Redesigning a minibinder against a Burkholderiales transmembrane protein

The target was a transmembrane protein from Burkholderiales, or possibly one domain of it.

Target sequence: MHTKIITLLRTTVGAAVAAAAFSGCSPKFDWRDFRSAEAPYAVLFPGKPATHTRSISLGGETVKMQMAAAEVDGVTFAVGAAEMADAAHAQAAIAAMKNTMVANIGGTVTSEKQASAAAASGGVSQQQQSIDVEAKGTRNGEALRLVGRFIAKDKRVYQLIVIGKDQHMVNDEIETFMRSFKLN

Starting minibinder: MSDRAARRALLLQEAQEVAAKIKKLPPERRERYEKILKKFLFSDDMTDEEIEEFEEMVEELKQ

All structures and binding changes described here are computational predictions, not laboratory measurements.

1. The first candidate was Ser43Glu, in a binder loop where the serine only grazed the target's Arg139. Predicted binding stayed about the same, and the starting sequence remained the working design. The glutamate also just brushed Arg139. Opposite charges can attract, but no salt bridge formed here, which suggests that being nearby was not enough to hold the two side chains together.

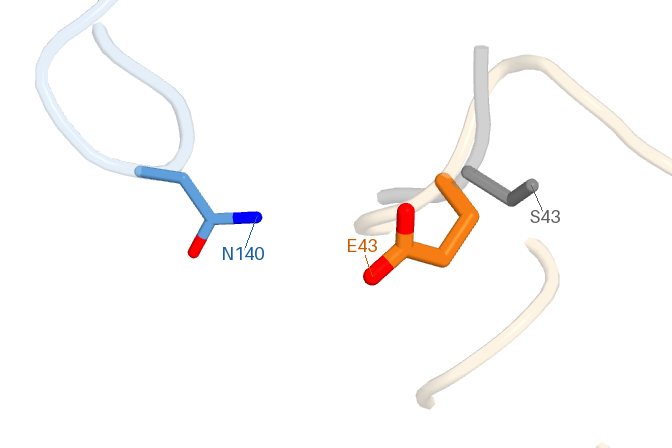
Ser43Glu near the target's Asn140, with the old side chain in gray, the new one in orange and the target residue in blue. Each close-up shows one of several predicted models, with close polar atoms joined by dashes; the discussion ignores those that don't recur across predictions.

2. Glu17Ala replaced a glutamate on the binder's first helix that hydrogen bonded to the target's Ser57. The swap made little difference to predicted binding and was not kept. Alanine had no lasting contact with the target, and a hydrogen bond from the backbone of binder Leu41 to target Arg139 disappeared too. Neither bond appeared essential, perhaps because water can satisfy such polar groups about as well.

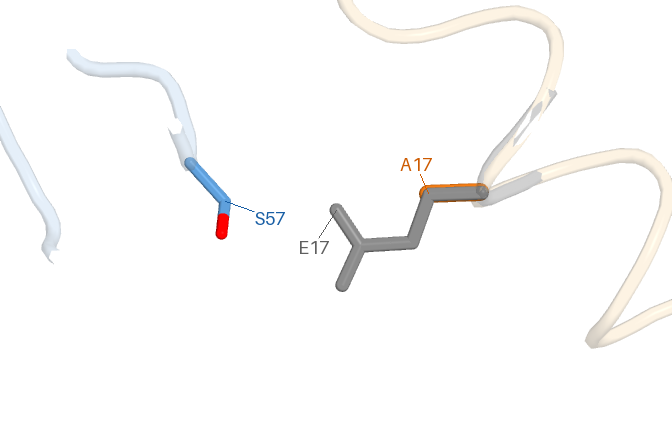
Glu17Ala beside the target's Ser57.

3. Next came Leu10Lys + Leu41Phe. On the first helix, Leu10 lay against the target's His52, Thr53, Arg54, Met65 and Met67, while Leu41 on the second helix made its backbone bond to Arg139. Predicted binding was far weaker, and both swaps were dropped. The candidate could not be placed reliably on the target, so its contacts are unknown. A charged lysine would plausibly fit badly between greasy methionines and a positive arginine, but the phenylalanine may share the blame.

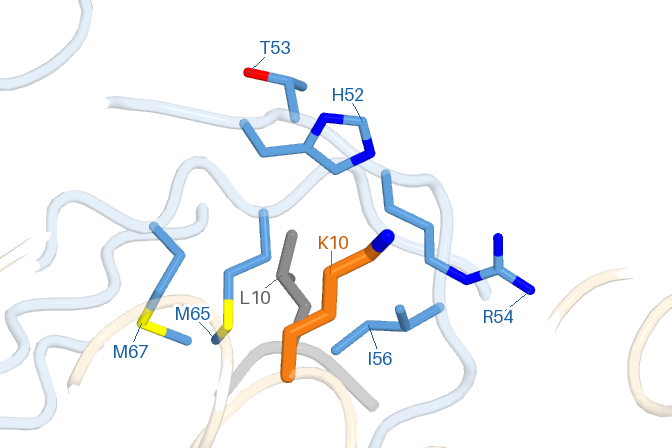
Leu10Lys, overlaid on the earlier design's pose, among the target's His52, Thr53, Arg54, Ile56, Met65 and Met67.

4. Phe42Trp enlarged an aromatic residue on the second helix that rested against the target's Arg139. There was no real change in predicted binding, so phenylalanine stayed. Tryptophan touched both Arg139 and Asn140, and its backbone hydrogen bonded to Arg139, while binder Leu41 lost its equivalent bond. One bond may simply have replaced another, with the larger ring adding little.

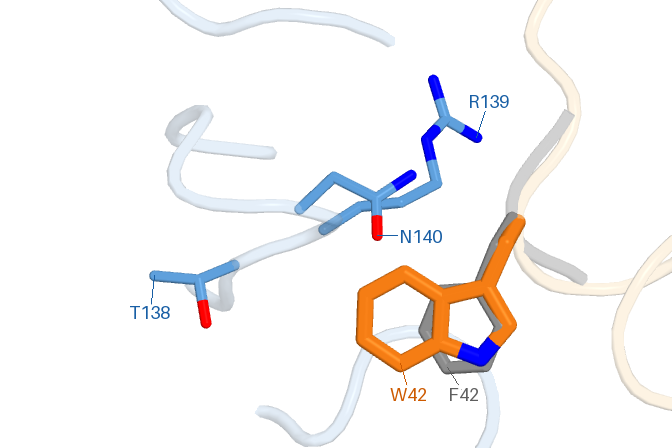
Phe42Trp next to the target's Thr138, Arg139 and Asn140.

5. Gln13Asn shortened a side chain on the first helix by one carbon. The glutamine touched the target's Met97, Met101 and Gln159, with hydrogen bonds to Gln159 and the backbone of Met97. Predicted binding was stronger, and this became the working design. Asparagine kept the Gln159 bond and the Met101 contact, gave up Met97 and met Ile56 instead. Elsewhere, binder Leu10 lost touch with Met65, and binder Leu41 lost its bond to Arg139. The shorter amide may sit more comfortably among these hydrophobic residues while still reaching its polar partner, although the contacts alone do not show why it won.

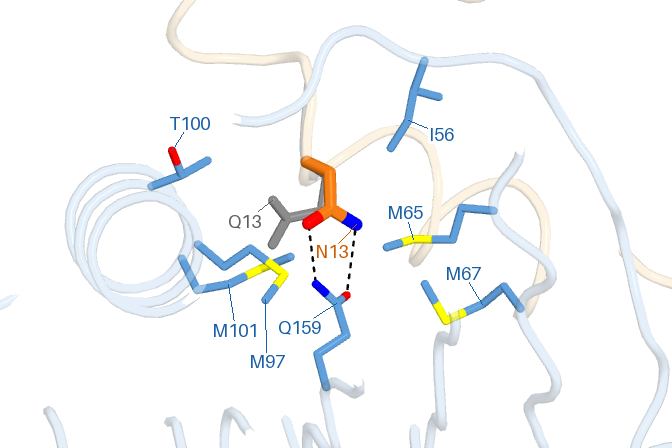
Gln13Asn among target residues including Ile56, Met97, Met101 and Gln159.

6. Leu11Phe + Gln16Tyr put two aromatic rings on the first helix. Leu11 had leaned on the target's Arg54, and Gln16 had touched Thr100 and Ala103 while hydrogen bonding to Asn104. The pair made predicted binding much weaker and was discarded. Phenylalanine hardly reached Arg54, and tyrosine retained only the Ala103 contact. The rigid rings probably could not follow the surface as the original side chains had, though the cost of each swap cannot be separated.

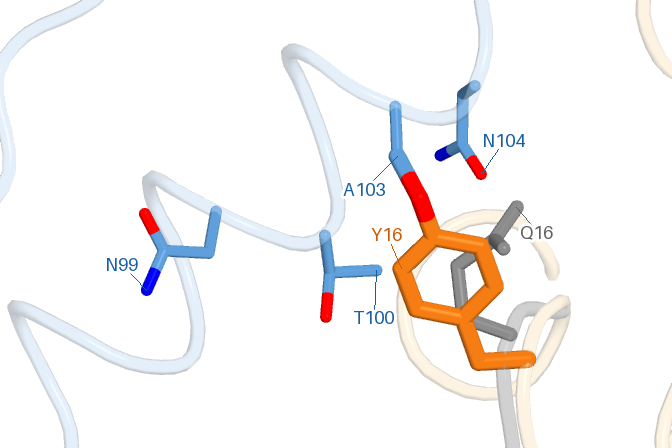
Gln16Tyr facing the target's Asn99, Thr100, Ala103 and Asn104.

7. Ala5Ser + Arg7Pro altered the early part of the first helix, where Ala5 skimmed the target's Ala69, Glu71 and Thr76, and Arg7 lay against His52. Predicted binding came out far weaker, leaving the working design as it was. The binder shifted on the target, with serine touching Ala50 and proline making no stable contact. Binder Ala6 moved from Thr51 and Met67 to Glu71, binder Ala9 lost Met67, and binder Leu10 picked up Ala50 and Thr51. Proline lacks the backbone hydrogen that helices use for bonding, so distortion at position 7 is a plausible cause, as is losing the arginine's contact.

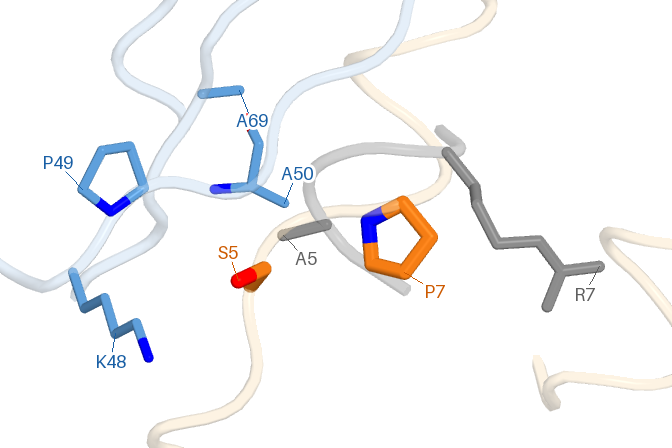
Ala5Ser + Arg7Pro, with the old binder overlaid on the new pose, near the target's Lys48, Pro49, Ala50 and Ala69.

8. Ala6Pro + Phe42Ala changed the first and second helices together. Ala6 sat against the target's Thr51 and Met67, and Phe42 against Arg139. This candidate had stronger predicted binding, and both swaps entered the working design. Proline kept the alanine's partners and added Ala50, His52 and Ala69, while Ala42 touched Asn140. Binder Leu10 also regained Met65, and binder Leu41 settled against Arg139. The compact proline ring seems to suit this patch of target strands, and position 6 may be close enough to the start of the helix to tolerate it. Removing the phenylalanine could also have helped, so the credit belongs to the pair.

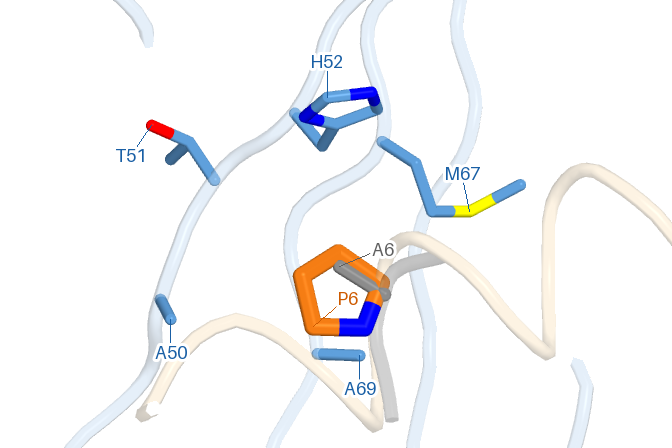
Ala6Pro against the target's Ala50, Thr51, His52, Met67 and Ala69.

9. Glu17Ile put a branched hydrophobic residue in place of the glutamate that hydrogen bonded to the target's Ser57. Predicted binding was essentially unchanged, and the swap was left out. Isoleucine made only glancing contact with Ser57. Together with the earlier alanine, this suggested that position 17 contributed little, with or without its hydrogen bond.

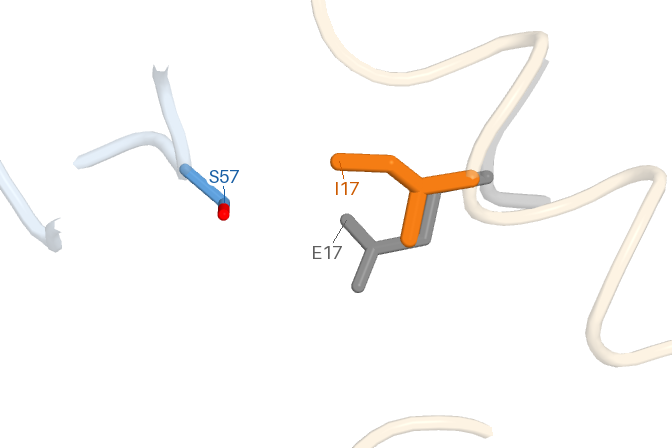
Glu17Ile beside the target's Ser57.

10. Lys38Asn shortened and neutralized a second-helix residue that rested on the target's Asn140. With predicted binding about level, the working design kept its lysine. The new asparagine scarcely reached Asn140, so neither that contact nor the positive charge appeared to be worth much.

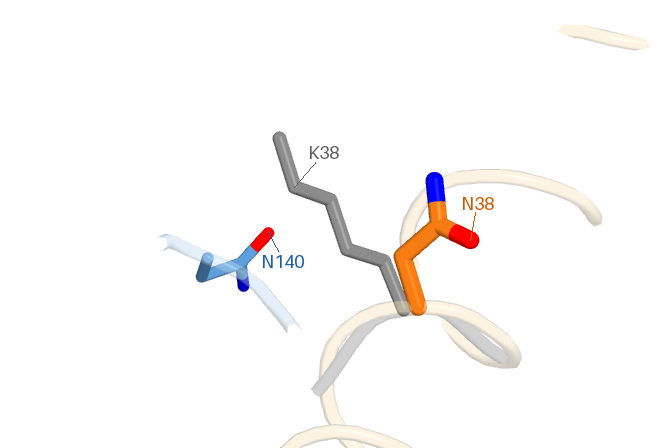
Lys38Asn near the target's Asn140.

11. Lys38Tyr replaced the same lysine, lying against the target's Asn140, with an aromatic side chain. Predicted binding hardly moved, and tyrosine was not adopted. It did form a hydrogen bond to Asn140. A bond to a target loop may barely repay the cost of shedding water and restricting motion, which would fit the similar results for lysine, asparagine and tyrosine.

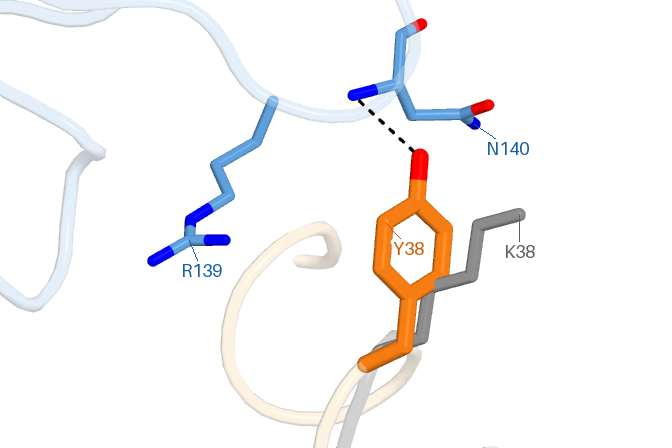
Lys38Tyr alongside the target's Arg139 and Asn140.

12. On the third helix, Glu59Asp shortened an acid that formed a salt bridge with the target's Arg54. The candidate roughly matched the working design in predicted binding and was set aside. Aspartate preserved the bridge. Binder Glu55 also paired with Arg54, binder Lys62 hydrogen bonded to the backbone of Ser55, and binder Asp44 touched Gly74. Either acid seemed able to serve here, and another partner for an arginine already paired with acids may have offered little.

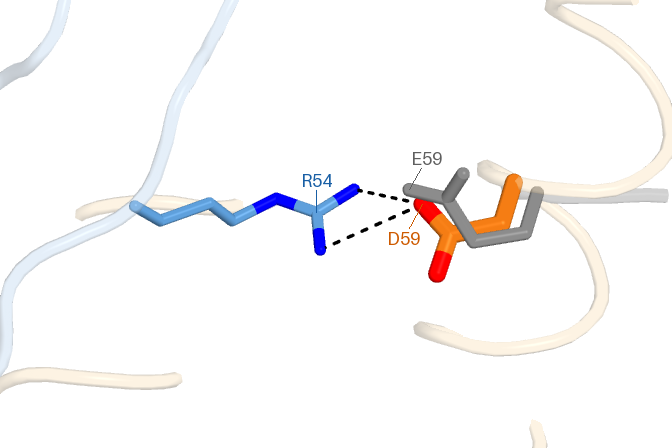
Glu59Asp facing the target's Arg54.

13. Phe40Leu changed a second-helix residue that had no persistent contact with the target. Predicted binding became stronger, and the swap was carried forward. Leucine made no persistent contact either. Elsewhere, binder Ser43 met Gly164, binder Lys62 bonded to the backbone of Ser55, and binder Asp44 came near the similarly charged Glu142. A smaller hydrophobic side chain may have changed how the binder's helices fit together and so how they met the target. That is only an inference, since these mixed contact changes do not clearly explain the gain.

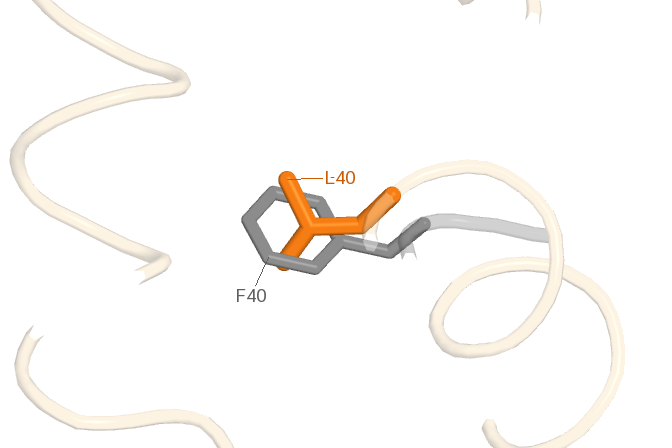
Phe40Leu, with no target residue close enough to be drawn.

14. Pro6Lys put a long, charged side chain where proline lay against the target's Ala50, Thr51, His52, Met67 and Ala69. The result was much weaker predicted binding, so proline stayed. Lysine held on to Ala50, Thr51 and His52 but lost Met67 and Ala69. Binder Ala5 also came away from Ala69 and Ala70, and binder Leu12 no longer rested against Asn104, although binder Arg8 gained a hydrogen bond to Thr76. The site probably needs a compact, nonpolar residue that lets the helix lie close to the target.

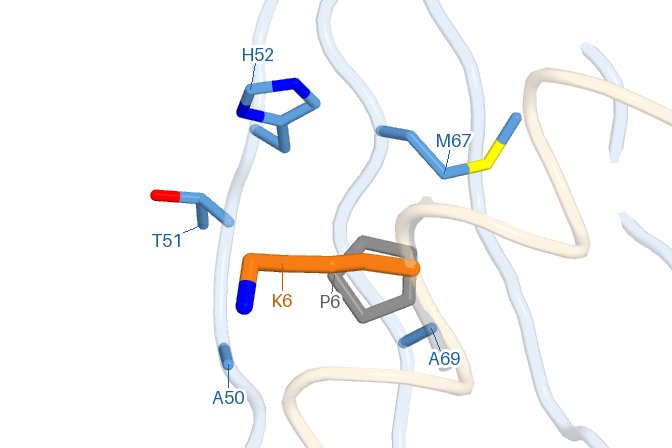
Pro6Lys among the target's Ala50, Thr51, His52, Met67 and Ala69.

15. Ala5Ser appeared on its own, at a point when the alanine touched the target's Ala69 and Ala70. Predicted binding was much the same, and alanine was retained. Serine kept Ala69, lost Ala70 and hydrogen bonded to Glu71, apparently an even trade. This points toward Arg7Pro as the main problem in candidate 7, though the surrounding design had changed since then.

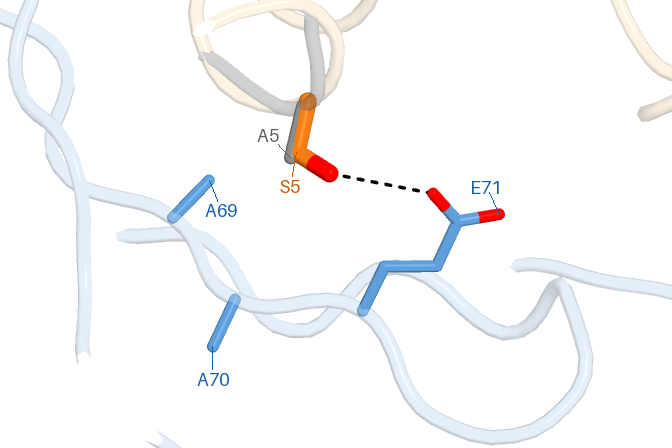
Ala5Ser next to the target's Ala69, Ala70 and Glu71.

16. Lys62Arg exchanged one positive residue for another on the third helix. The lysine hydrogen bonded to the backbone of the target's Ser55 and sat near the likewise positive Arg54. No meaningful change in predicted binding followed, and the swap was not kept. Arginine made the same bond and had the same charged neighbor, so it presumably left the balance of attraction and repulsion intact.

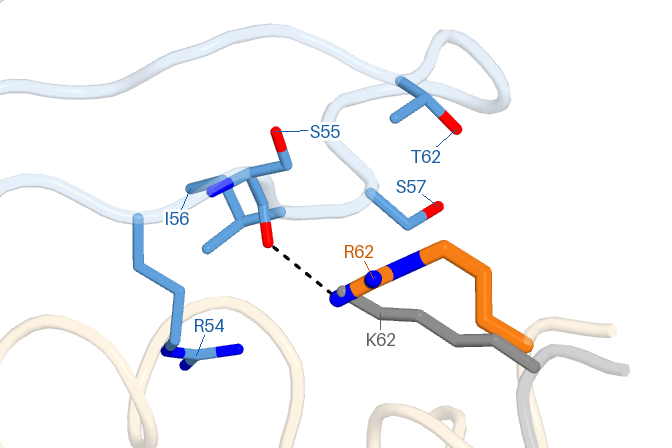
Lys62Arg near target residues including Arg54, Ser55, Ile56 and Ser57.

The best design overall was candidate 13, which carried Ala6Pro + Gln13Asn + Phe40Leu + Phe42Ala. Its predicted binding was far stronger than that of the starting minibinder, and its interface was modelled with confidence.

Final sequence: MSDRAPRRALLLNEAQEVAAKIKKLPPERRERYEKILKKLLASDDMTDEEIEEFEEMVEELKQ

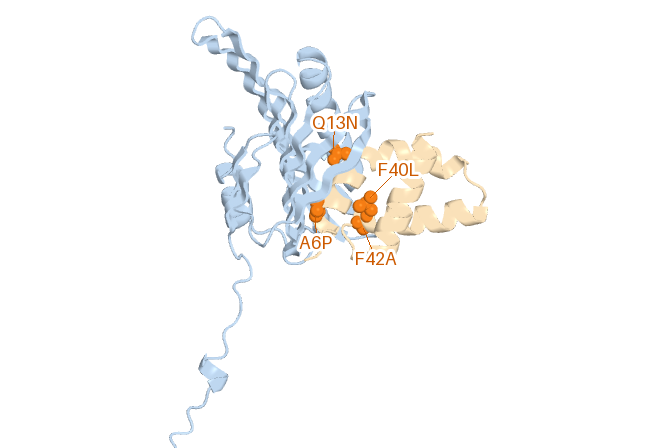
The whole final complex, with the target in pale blue, the binder in pale orange and the side chains that differ from the start as orange spheres.

Against this target, the predictions favor a binder whose first helix lies close along the strands bearing Ala50 to Ile56 and Met65 to Ala70. Position 6 suits a compact, nonpolar side chain: proline was part of an improved pair, whereas lysine made predicted binding much weaker. Small residues at binder positions 5 and 9 fit beside it, and Leu10 supplies a hydrophobic surface for the target's Ile56, Met65 and Met67. At position 13, the short amide of asparagine is favored over glutamine as a partner for target Gln159. Binder Leu12 and Gln16 engage the target helix around Asn104, while the acids at binder positions 14 and 59 pair with target Arg54, with aspartate also acceptable at 59.

Away from direct contact, the predictions prefer leucine to phenylalanine at binder position 40. They were largely indifferent to the swaps tried at 17, 38, 43 and 62, and new hydrogen bonds to the target's Arg139 or Asn140 brought no clear benefit on their own. Besides lysine at 6, they argue against a positive charge at 10, proline at 7 and aromatic rings at 11 and 16, with the caution that each of these was tested only as part of a pair.